The target is a bifunctional deaminase-reductase C-terminal domain-containing protein from Bacillota.

Target sequence: MAVFFYGCITLDGYLATKEHGLNWLYDTGGPEETSCDEFYSHMDVALMGRHTFEEIEKMENPAATYPTTENYVFTNRELACPGFTAVHGSPVEFVKELGNNRNIWVVGGNTILAPLLDQNMVDYLIVQVAPVLLGAGIPLFTQKGTLRRYRLETVRQYGQFAELVYCQI

Starting binder sequence: MTDEERLAEQRRRFQRAGEQDPRYRILYLQHFVLAMRAAEINEAIADDVDEFLDRMEEILARRR

Predicted complex (target, then binder):
């Protein structure tokens, strides 16, 4: 059906500090304030990069991480991990091959998200905005060039998070 | 505890939190991944990850 980004950022658009610290997250509140479990329950496919998978692979039960989605990892490496399938190509071409009858969650990182955004292939941007100005860090959005517009569909408050649902025009 | 053992324990703690409440896994995994990669070479970030996990565990313990 659609391609989704779903995740939290600071008010000024960062995923993490330059040092990749987490203190802004644990001071804002917890995931129990959100409806992220409802979001995930509607997803058919999860797309991730190799760095995300490598951390999952180091966990004791990797398959339990995203148990109800088909999980694809963009990597040139062969995988021998149940519940995850390697894709040896671009996110853009892979999403085109999946068609539009599946709900696809772009887990991240930016290396997966950015090319899809550049091709206008992300139907929904769902962001939980924490009340924090970080000032610098790892940005969620790195798009350059032509201005891109979205339509605001929904705004919800979850504790100290403002959830913004933007859809592609 | 070695640096590798510390990082492995941090992963186990995150995974256990996600087993208790999958919303922690769904929402925070990407942030955790970024932090763990930095924690391999930056002790201050490894300390920050411990504080993050302490907070998560405290919240989850109160909810039981």
């Amino acid at each position: 059906m659609a391609v989704f980004f779903y995740g939290c950022i600071t008010l000024d658009g960062y995923l993490a500090t330059k040092e990749h610290g987490l203190n802004w997250l644990y001071d804002t509140g917890g995931p129990e304030e959100t409806s992220c479990d409802e979001f995930y329950s509607h997803m058919d496919v999860a797309l991730m990069g190799r760095h995300t998978f490598e951390e999952i692979e180091k966990m004791e039960n990797p398959a339990a991480t995203y148990p109800t989605t088909e999980n694809y990892v963009f990597t040139n490496r062969e995988l021998a991990c149940p519940g995850f399938t390697a894709v040896h190509g671009s996110p853009v071409e892979f999403v085109k091959e999946l068609g539009n009858n599946r709900n696809i969650w772009v887990v991240g990182g930016n290396t997966i998200l950015a090319p899809l955004l550049d091709q206008n292939m992300v139907d929904y941007l769902i962001v939980q905005v924490a009340p924090v100005l970080l000032g610098a860090g790892i940005p969620l959005f790195t798009q350059k060039g032509t201005l891109r517009r979205y339509r605001l569909e929904t705004v919800r408050q979850y504790g100290q998070f403002a959830e913004l649902v933007y859809c592609q025009i | 505890m070695t640096d590798e053992e510390r990082l492995a324990e941090q992963r186990r703690r995150f995974q256990r939190a996600g087993e208790q409440d999958p919303r922690y896994r769904i929402l925070y995994l990407q942030h955790f991944v970024l932090a763990m990669r930095a924690a391999e070479i930056n002790e201050a970030i490894a300390d920050d990850v411990d504080e993050f996990l302490d907070r998560m565990e405290e919240i989850l313990a109160r909810r039981r």

All structures and binding outcomes here come from computational prediction, and none has been measured in an assay.

## Variant 1

The binder substitutions are Y to G at position 28 and E to P at 51. Y28 touches target C8, L25 and P31 and hydrogen-bonds to the G29 backbone, while E51 hydrogen-bonds to target Y26. With the starting design as parent, the pair lowers predicted affinity. Neither new residue holds a steady contact. Glycine and proline also tend to destabilize helices, so either could be responsible.

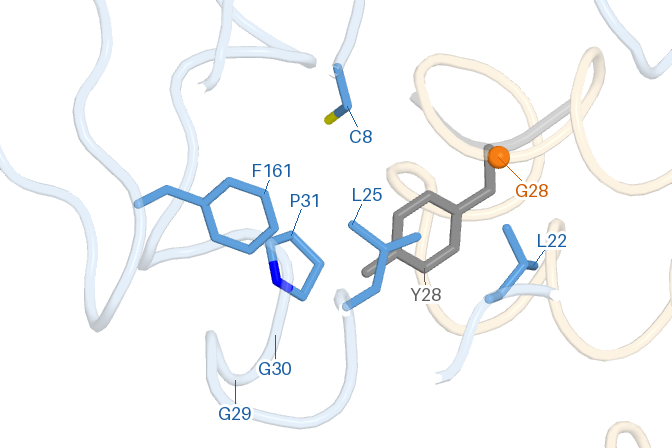
Y to G at binder position 28 near target C8, L25 and P31, with the old side chain gray, the new one orange and target residues blue. Only one of the repeated predictions is pictured each time, with dashes for its possible hydrogen bonds; some don't hold up in repeat predictions, and the text doesn't count them.

## Variant 2

Q becomes R at position 15, and Y becomes Q at 24. Binder Q15 hydrogen-bonds to the backbone of target E60 and N61, and Y24 to target E32. The pair is predicted to be strongly affinity-reducing. No reliable bound structure emerges, so lost hydrogen bonds are only a possible cause.

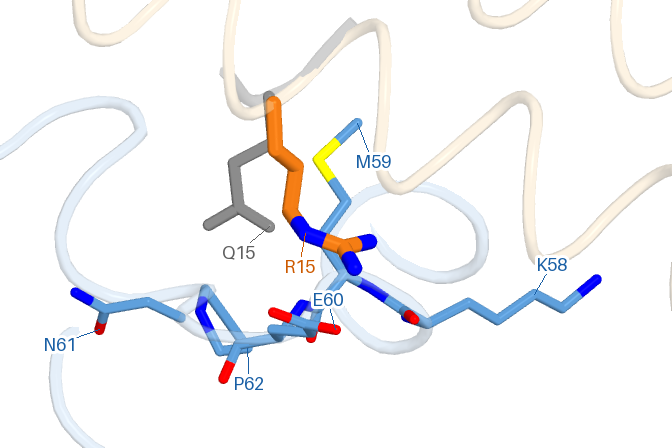
Q to R at binder position 15, overlaid on the parent's pose near target M59, E60 and N61.

## Variant 3

L changes to F at position 34, and A to K at 38, where the old residues touch target L15 and H20 respectively. With both in place, the binder is expected to bind far worse. It cannot be placed with confidence, which leaves the effects of the rigid ring and the added charge unresolved.

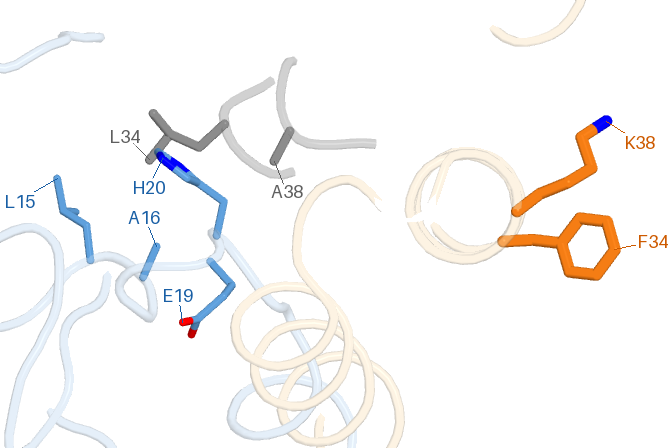
L to F at binder position 34 and A to K at 38, overlaid on the parent's pose near target L15 and H20.

## Variant 4

This variant has L to Y at position 29 and V to S at 33. Binder L29 rests against target I56 and Y66, and V33 against target T52 and E55. Versus the parent, modelled binding is about equal, and the parent stays. Y29 hydrogen-bonds to the backbone of target T52 and I56, while S33 keeps only E55, so gains and losses may cancel.

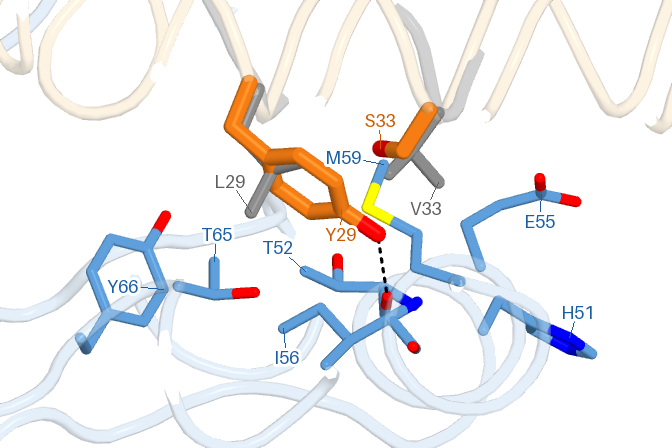
L to Y at binder position 29 and V to S at 33, with target T52, E55 and I56.

## Variant 5

N becomes D at position 42, and R becomes Q at 63. Binder N42, in a loop, grazes target E19, and R63 touches target E32. Predicted affinity stays near baseline. D42 has no lasting contact and Q63 still meets target E32, suggesting that these peripheral charges matter little.

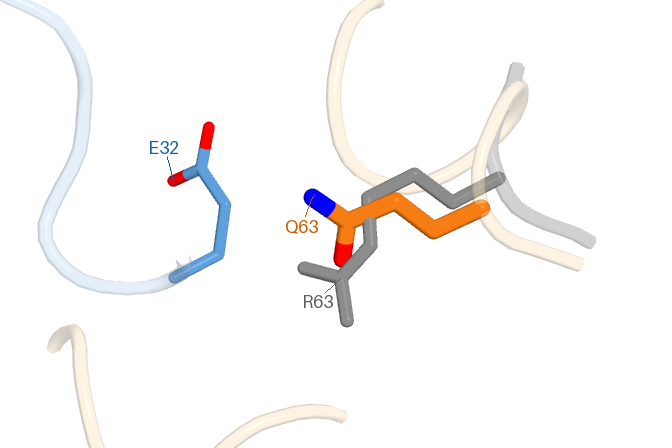
R to Q at binder position 63, beside target E32.

## Variant 6

The substitutions are R to Q at position 25 and V to A at 33. Binder R25 hydrogen-bonds to the target T65 backbone, and V33 touches target T52 and E55. The pair is computed to be roughly affinity-neutral. Q25 still touches target T65, and its backbone bonds to target Y66, an interaction that needs no particular side chain. A33 retains target E55.

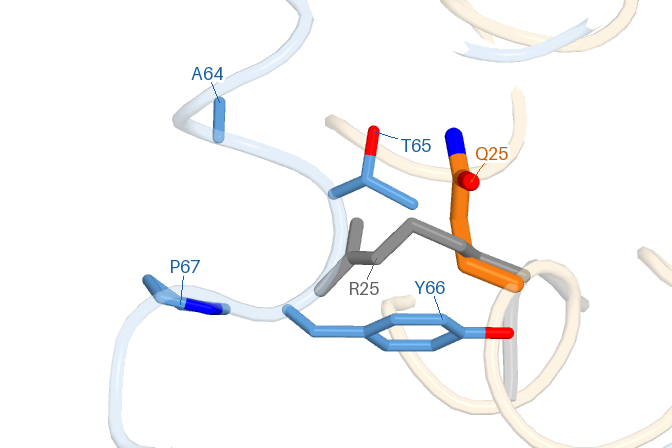
Q replacing R at binder position 25, near target T65 and Y66.

## Variant 7

R changes to H at position 25, beside target T65, and A to S at 38, beside target H20. The binder is expected to bind about the same. H25 behaves like the glutamine before it, so arginine appears dispensable here. S38 only brushes target T17 and K18.

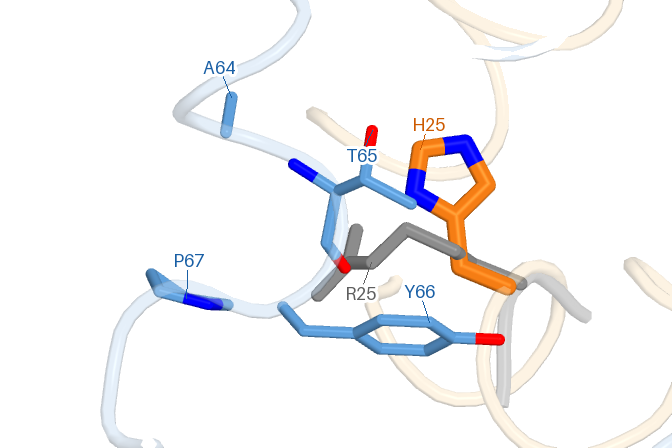
R to H at binder position 25, near target T65 and Y66.

## Variant 8

R becomes S at position 23, and E becomes R at 51. Binder R23 lies along target P31, E32, C36 and D37, and E51 hydrogen-bonds to target Y26. This variant is predicted to bind better and becomes the parent. S23 makes little contact, R51 lies against target Y26, and binder I26 gains target Y6 and W105. A smaller residue at 23 may let the second helix settle differently, but the I26 contacts also appear in variant 1 and cannot alone explain the gain.

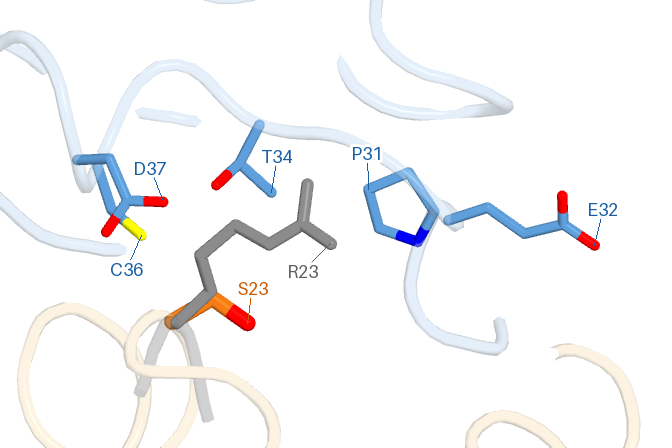
R to S at binder position 23, with target P31, E32, T34, C36 and D37.

## Variant 9

The substitutions are L to M at position 29 and H to Q at 31. Binder L29 touches target I56 and Y66, while H31 sits against target W24 and L25 and hydrogen-bonds to the C8 backbone. Together they raise predicted affinity, and both are carried forward. M29 keeps target I56, and Q31 bonds to the backbone of both target C8 and L15. A flexible amide that can donate and accept hydrogen bonds plausibly suits this site, though its effect is not isolated.

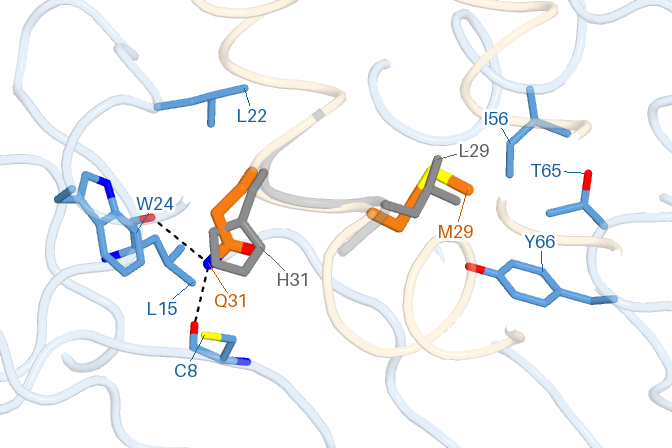
H to Q at binder position 31 and L to M at 29, with target C8, L15, W24 and I56.

## Variant 10

R becomes W at position 11, and S becomes K at 23. Binder R11 forms a salt bridge with target E55 close to the like-charged K58, and S23 hydrogen-bonds to target T34. The prediction is roughly affinity-neutral, and neither is kept. W11 covers target E55, K58 and M59, perhaps offsetting the lost salt bridge, while K23 reaches the target P31 backbone.

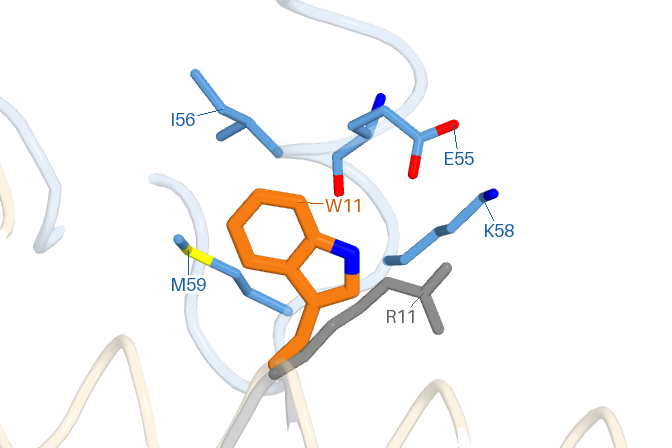
R to W at binder position 11, with target E55, K58 and M59.

## Variant 11

V changes to I at position 33, and F to Y at 52. Binder V33 touches target H51, T52 and E55, and F52 meets target L22, L25 and Y26. Binding is expected to be much the same. I33 keeps target T52 and E55, and Y52 keeps the phenylalanine's partners, so the added hydroxyl seems to contribute little.

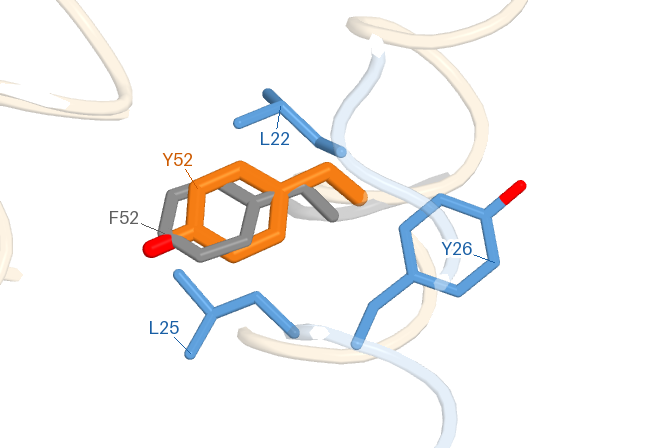
F to Y at binder position 52, against target L22, L25 and Y26.

## Variant 12

R to W at position 11 is now paired with Q to N at 15. Binder R11 bridges to target E55, and Q15 bonds to the backbone of target E60 and N61. Versus the parent, modelled binding is far worse. W11 touches target E55 and M59, while N15 keeps M59 but loses the hydrogen bonds. Since W11 is tolerated in variant 10, the likelier cause is that asparagine is too short to reach the backbone.

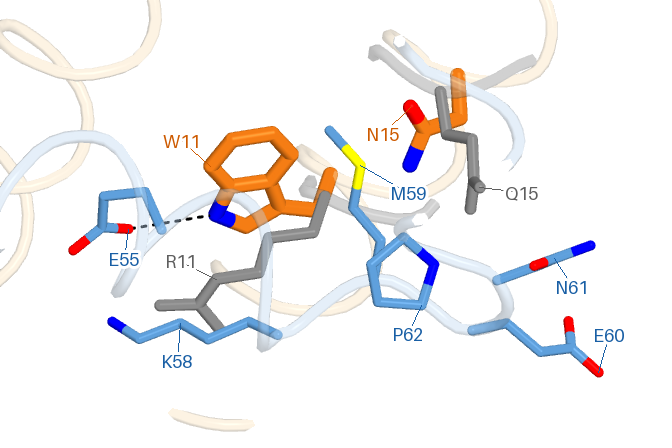
R to W at binder position 11 and Q to N at 15, with target E55, M59, E60 and N61.

## Variant 13

The substitutions are L to M at position 27 and V to L at 49. Binder L27 nestles against target Y6, G7, C8 and Q128, and V49 skims target L22. Predicted affinity remains near baseline. M27 trades target Y6 and G7 for P31 and F161, and L49 meets target L22 more fully. Both remain hydrophobic, which probably explains the tolerance.

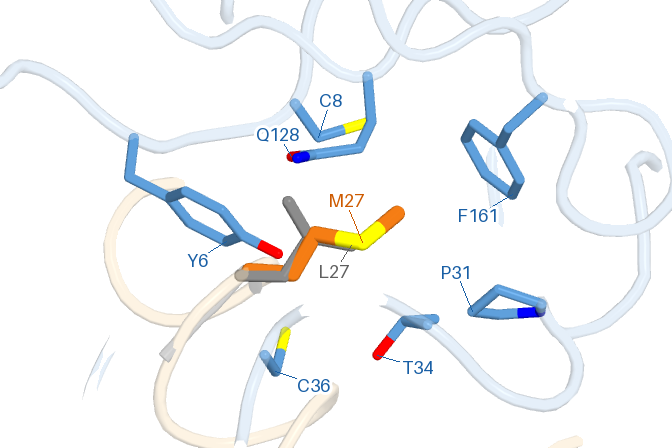
L to M at binder position 27, among target Y6, C8, Q128 and F161.

## Variant 14

A becomes G at position 35, and I becomes L at 59. Binder A35 touches target L22, and I59 touches target G29 and G30. The pair is computed to be about affinity-neutral. G35 just grazes target H20, and L59 keeps target G29, so the lost contacts appear minor.

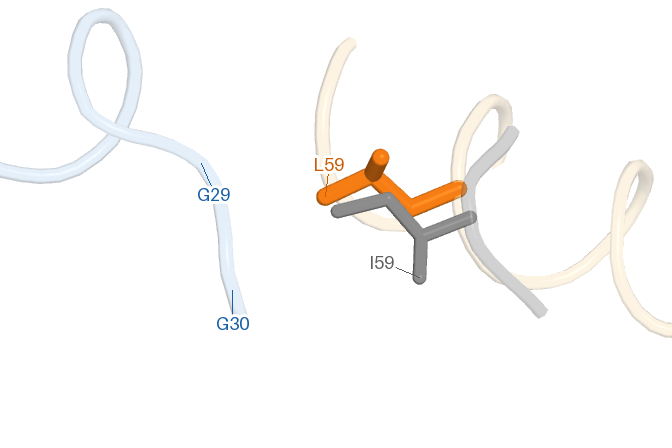
I to L at binder position 59, beside target G29 and G30.

## Variant 15

Q changes to K at position 15, and L to G at 27. Binder Q15 bonds to the backbone of target E60 and N61, and L27 sits against target Y6, G7, C8 and Q128. The binder is expected to bind far worse. Its placement is too uncertain to show contacts. Losing either the amide or the leucine's hydrophobic bulk could account for this.

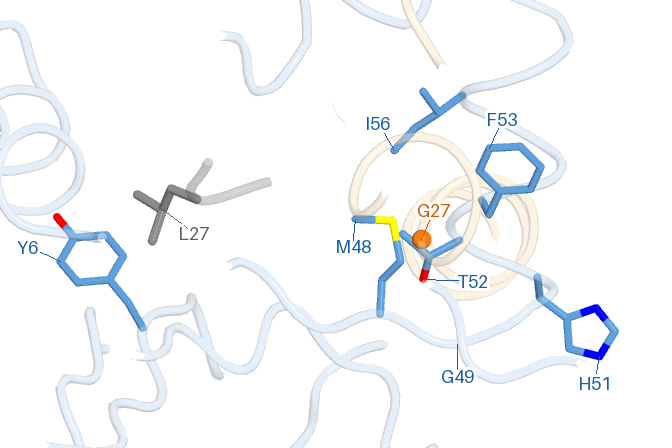
L to G at binder position 27, overlaid on the parent's pose with target Y6, M48 and T52.

## Variant 16

The substitutions are A to W at position 38 and I to T at 59. Binder A38 touches target H20, and I59 touches target G29 and G30. This variant is predicted to bind better and becomes the parent. W38 spreads across target A16, T17, K18 and I138, while T59 has no persistent contact. Binder R55 also gains a salt bridge with target D27. The broad indole ring plausibly covers surface that alanine and serine cannot, although the substitutions are not tested separately.

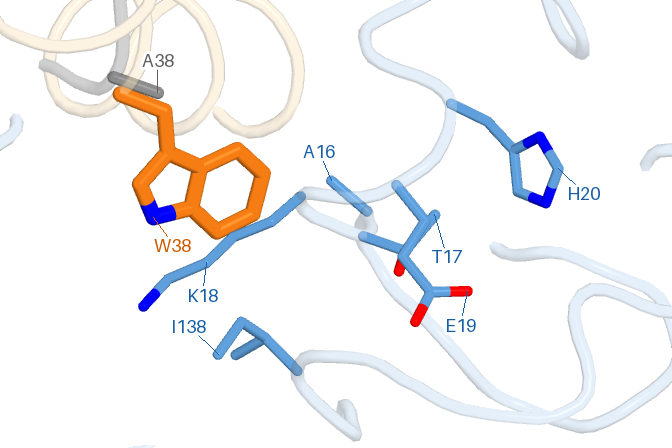
A to W at binder position 38, with target A16, T17, K18 and I138.

## Variant 17

R becomes V at position 11, and R becomes Y at 51. Binder R11 bridges to target E55, and R51 now both touches and hydrogen-bonds to target Y26. The pair sharply lowers predicted affinity. V11 touches target K58 and M59, and Y51 leaves target Y26 for N23. Variant 10 tolerates losing the salt bridge, so the cause may be valine's small size, the departure from target Y26, or both.

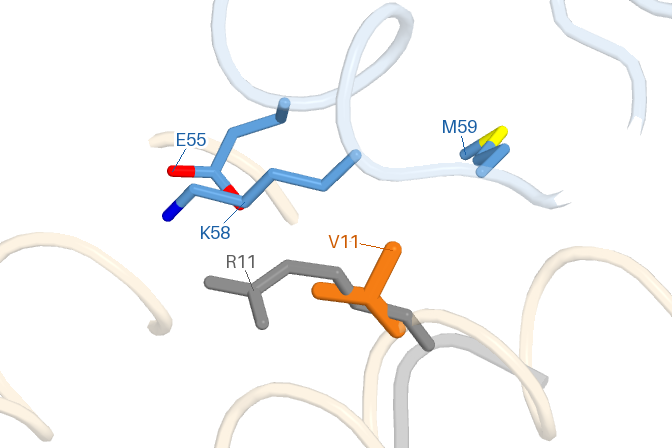
R to V at binder position 11, with target E55, K58 and M59.

## Variant 18

D changes to E at position 48, and R to L at 51. Binder D48 hydrogen-bonds to the backbone of target L22 and N23, and both old residues bond to target Y26. The pair is predicted to be affinity-reducing. E48 keeps only the bond to target Y26, which L51 touches without bonding. The longer acid probably fits the target backbone less well, though leucine may share the cost.

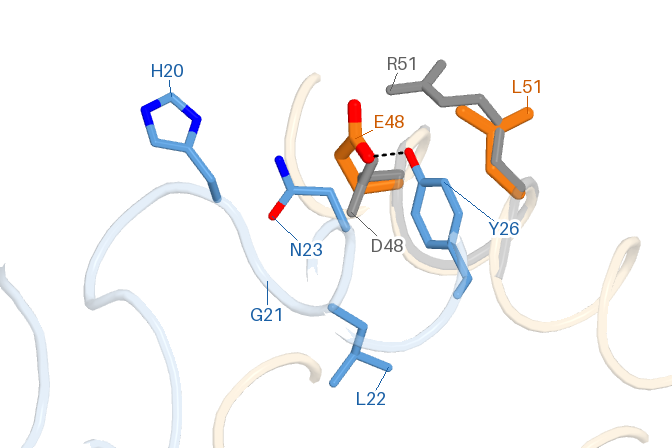
D to E at binder position 48 and R to L at 51, with target L22, N23 and Y26.

## Variant 19

L becomes M at position 34, and D becomes F at 48. Binder L34 touches target L15, A16 and I138, and D48 bonds to target L22, N23 and Y26. The binder is expected to bind worse, so the parent stands. M34 preserves the leucine's contacts, whereas F48 lies against target H20, G21 and N23 without hydrogen bonding. As in variant 18, losing the aspartate's backbone bonds is a likely cause.

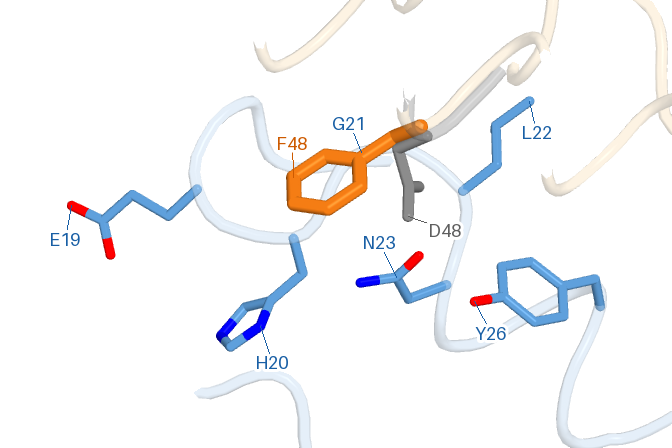
D to F at binder position 48, with target H20, G21, L22 and N23.

## The final design and what the target favors

The best design is variant 16, which carries S23, M29, Q31, W38, R51 and T59. It is predicted to bind far better than the starting design, with a confidently modelled interface.

Final binder sequence: MTDEERLAEQRRRFQRAGEQDPSYRILYMQQFVLAMRWAEINEAIADDVDRFLDRMEETLARRR

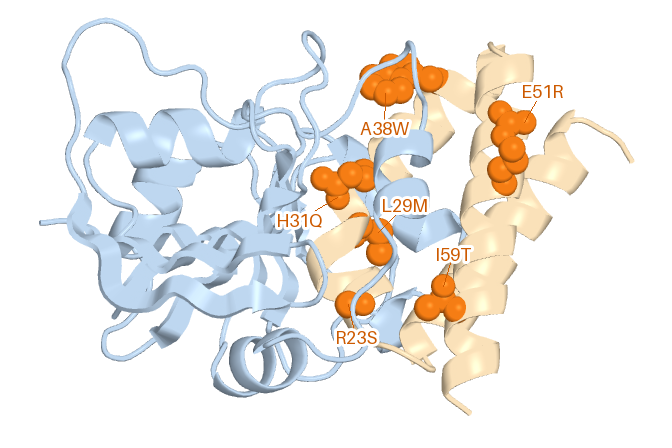
The final complex, with the target pale blue, the binder pale orange and side chains that differ from the start as orange spheres.

The predictions favor a largely hydrophobic face on the binder's second helix. I26 and L27 meet target Y6, Y28 meets target C8 and L25, M29 meets target I56, and L34 and W38 cover the patch around target A16 and I138. On the third helix, an aromatic residue at 52 suits target L22, L25 and Y26.

Around this core, the predictions favor polar side chains of the length needed to reach the target's backbone: Q15 for target E60 and N61, Q31 for target C8 and L15, and D48 for target L22 and N23. Binder Q30 bonds to target T52 and G109 but is never varied. Arginine is the favored choice at 51, beside target Y26, while positions 25, 33, 42 and 63 appear tolerant.

Every variant that replaces Q15 or D48 is predicted to bind worse, even with the closely related asparagine or glutamate. The predictions also argue against glycine at 27 or 28, proline, tyrosine or leucine at 51, valine at 11, and F34 combined with K38, although each of these is seen only alongside another substitution.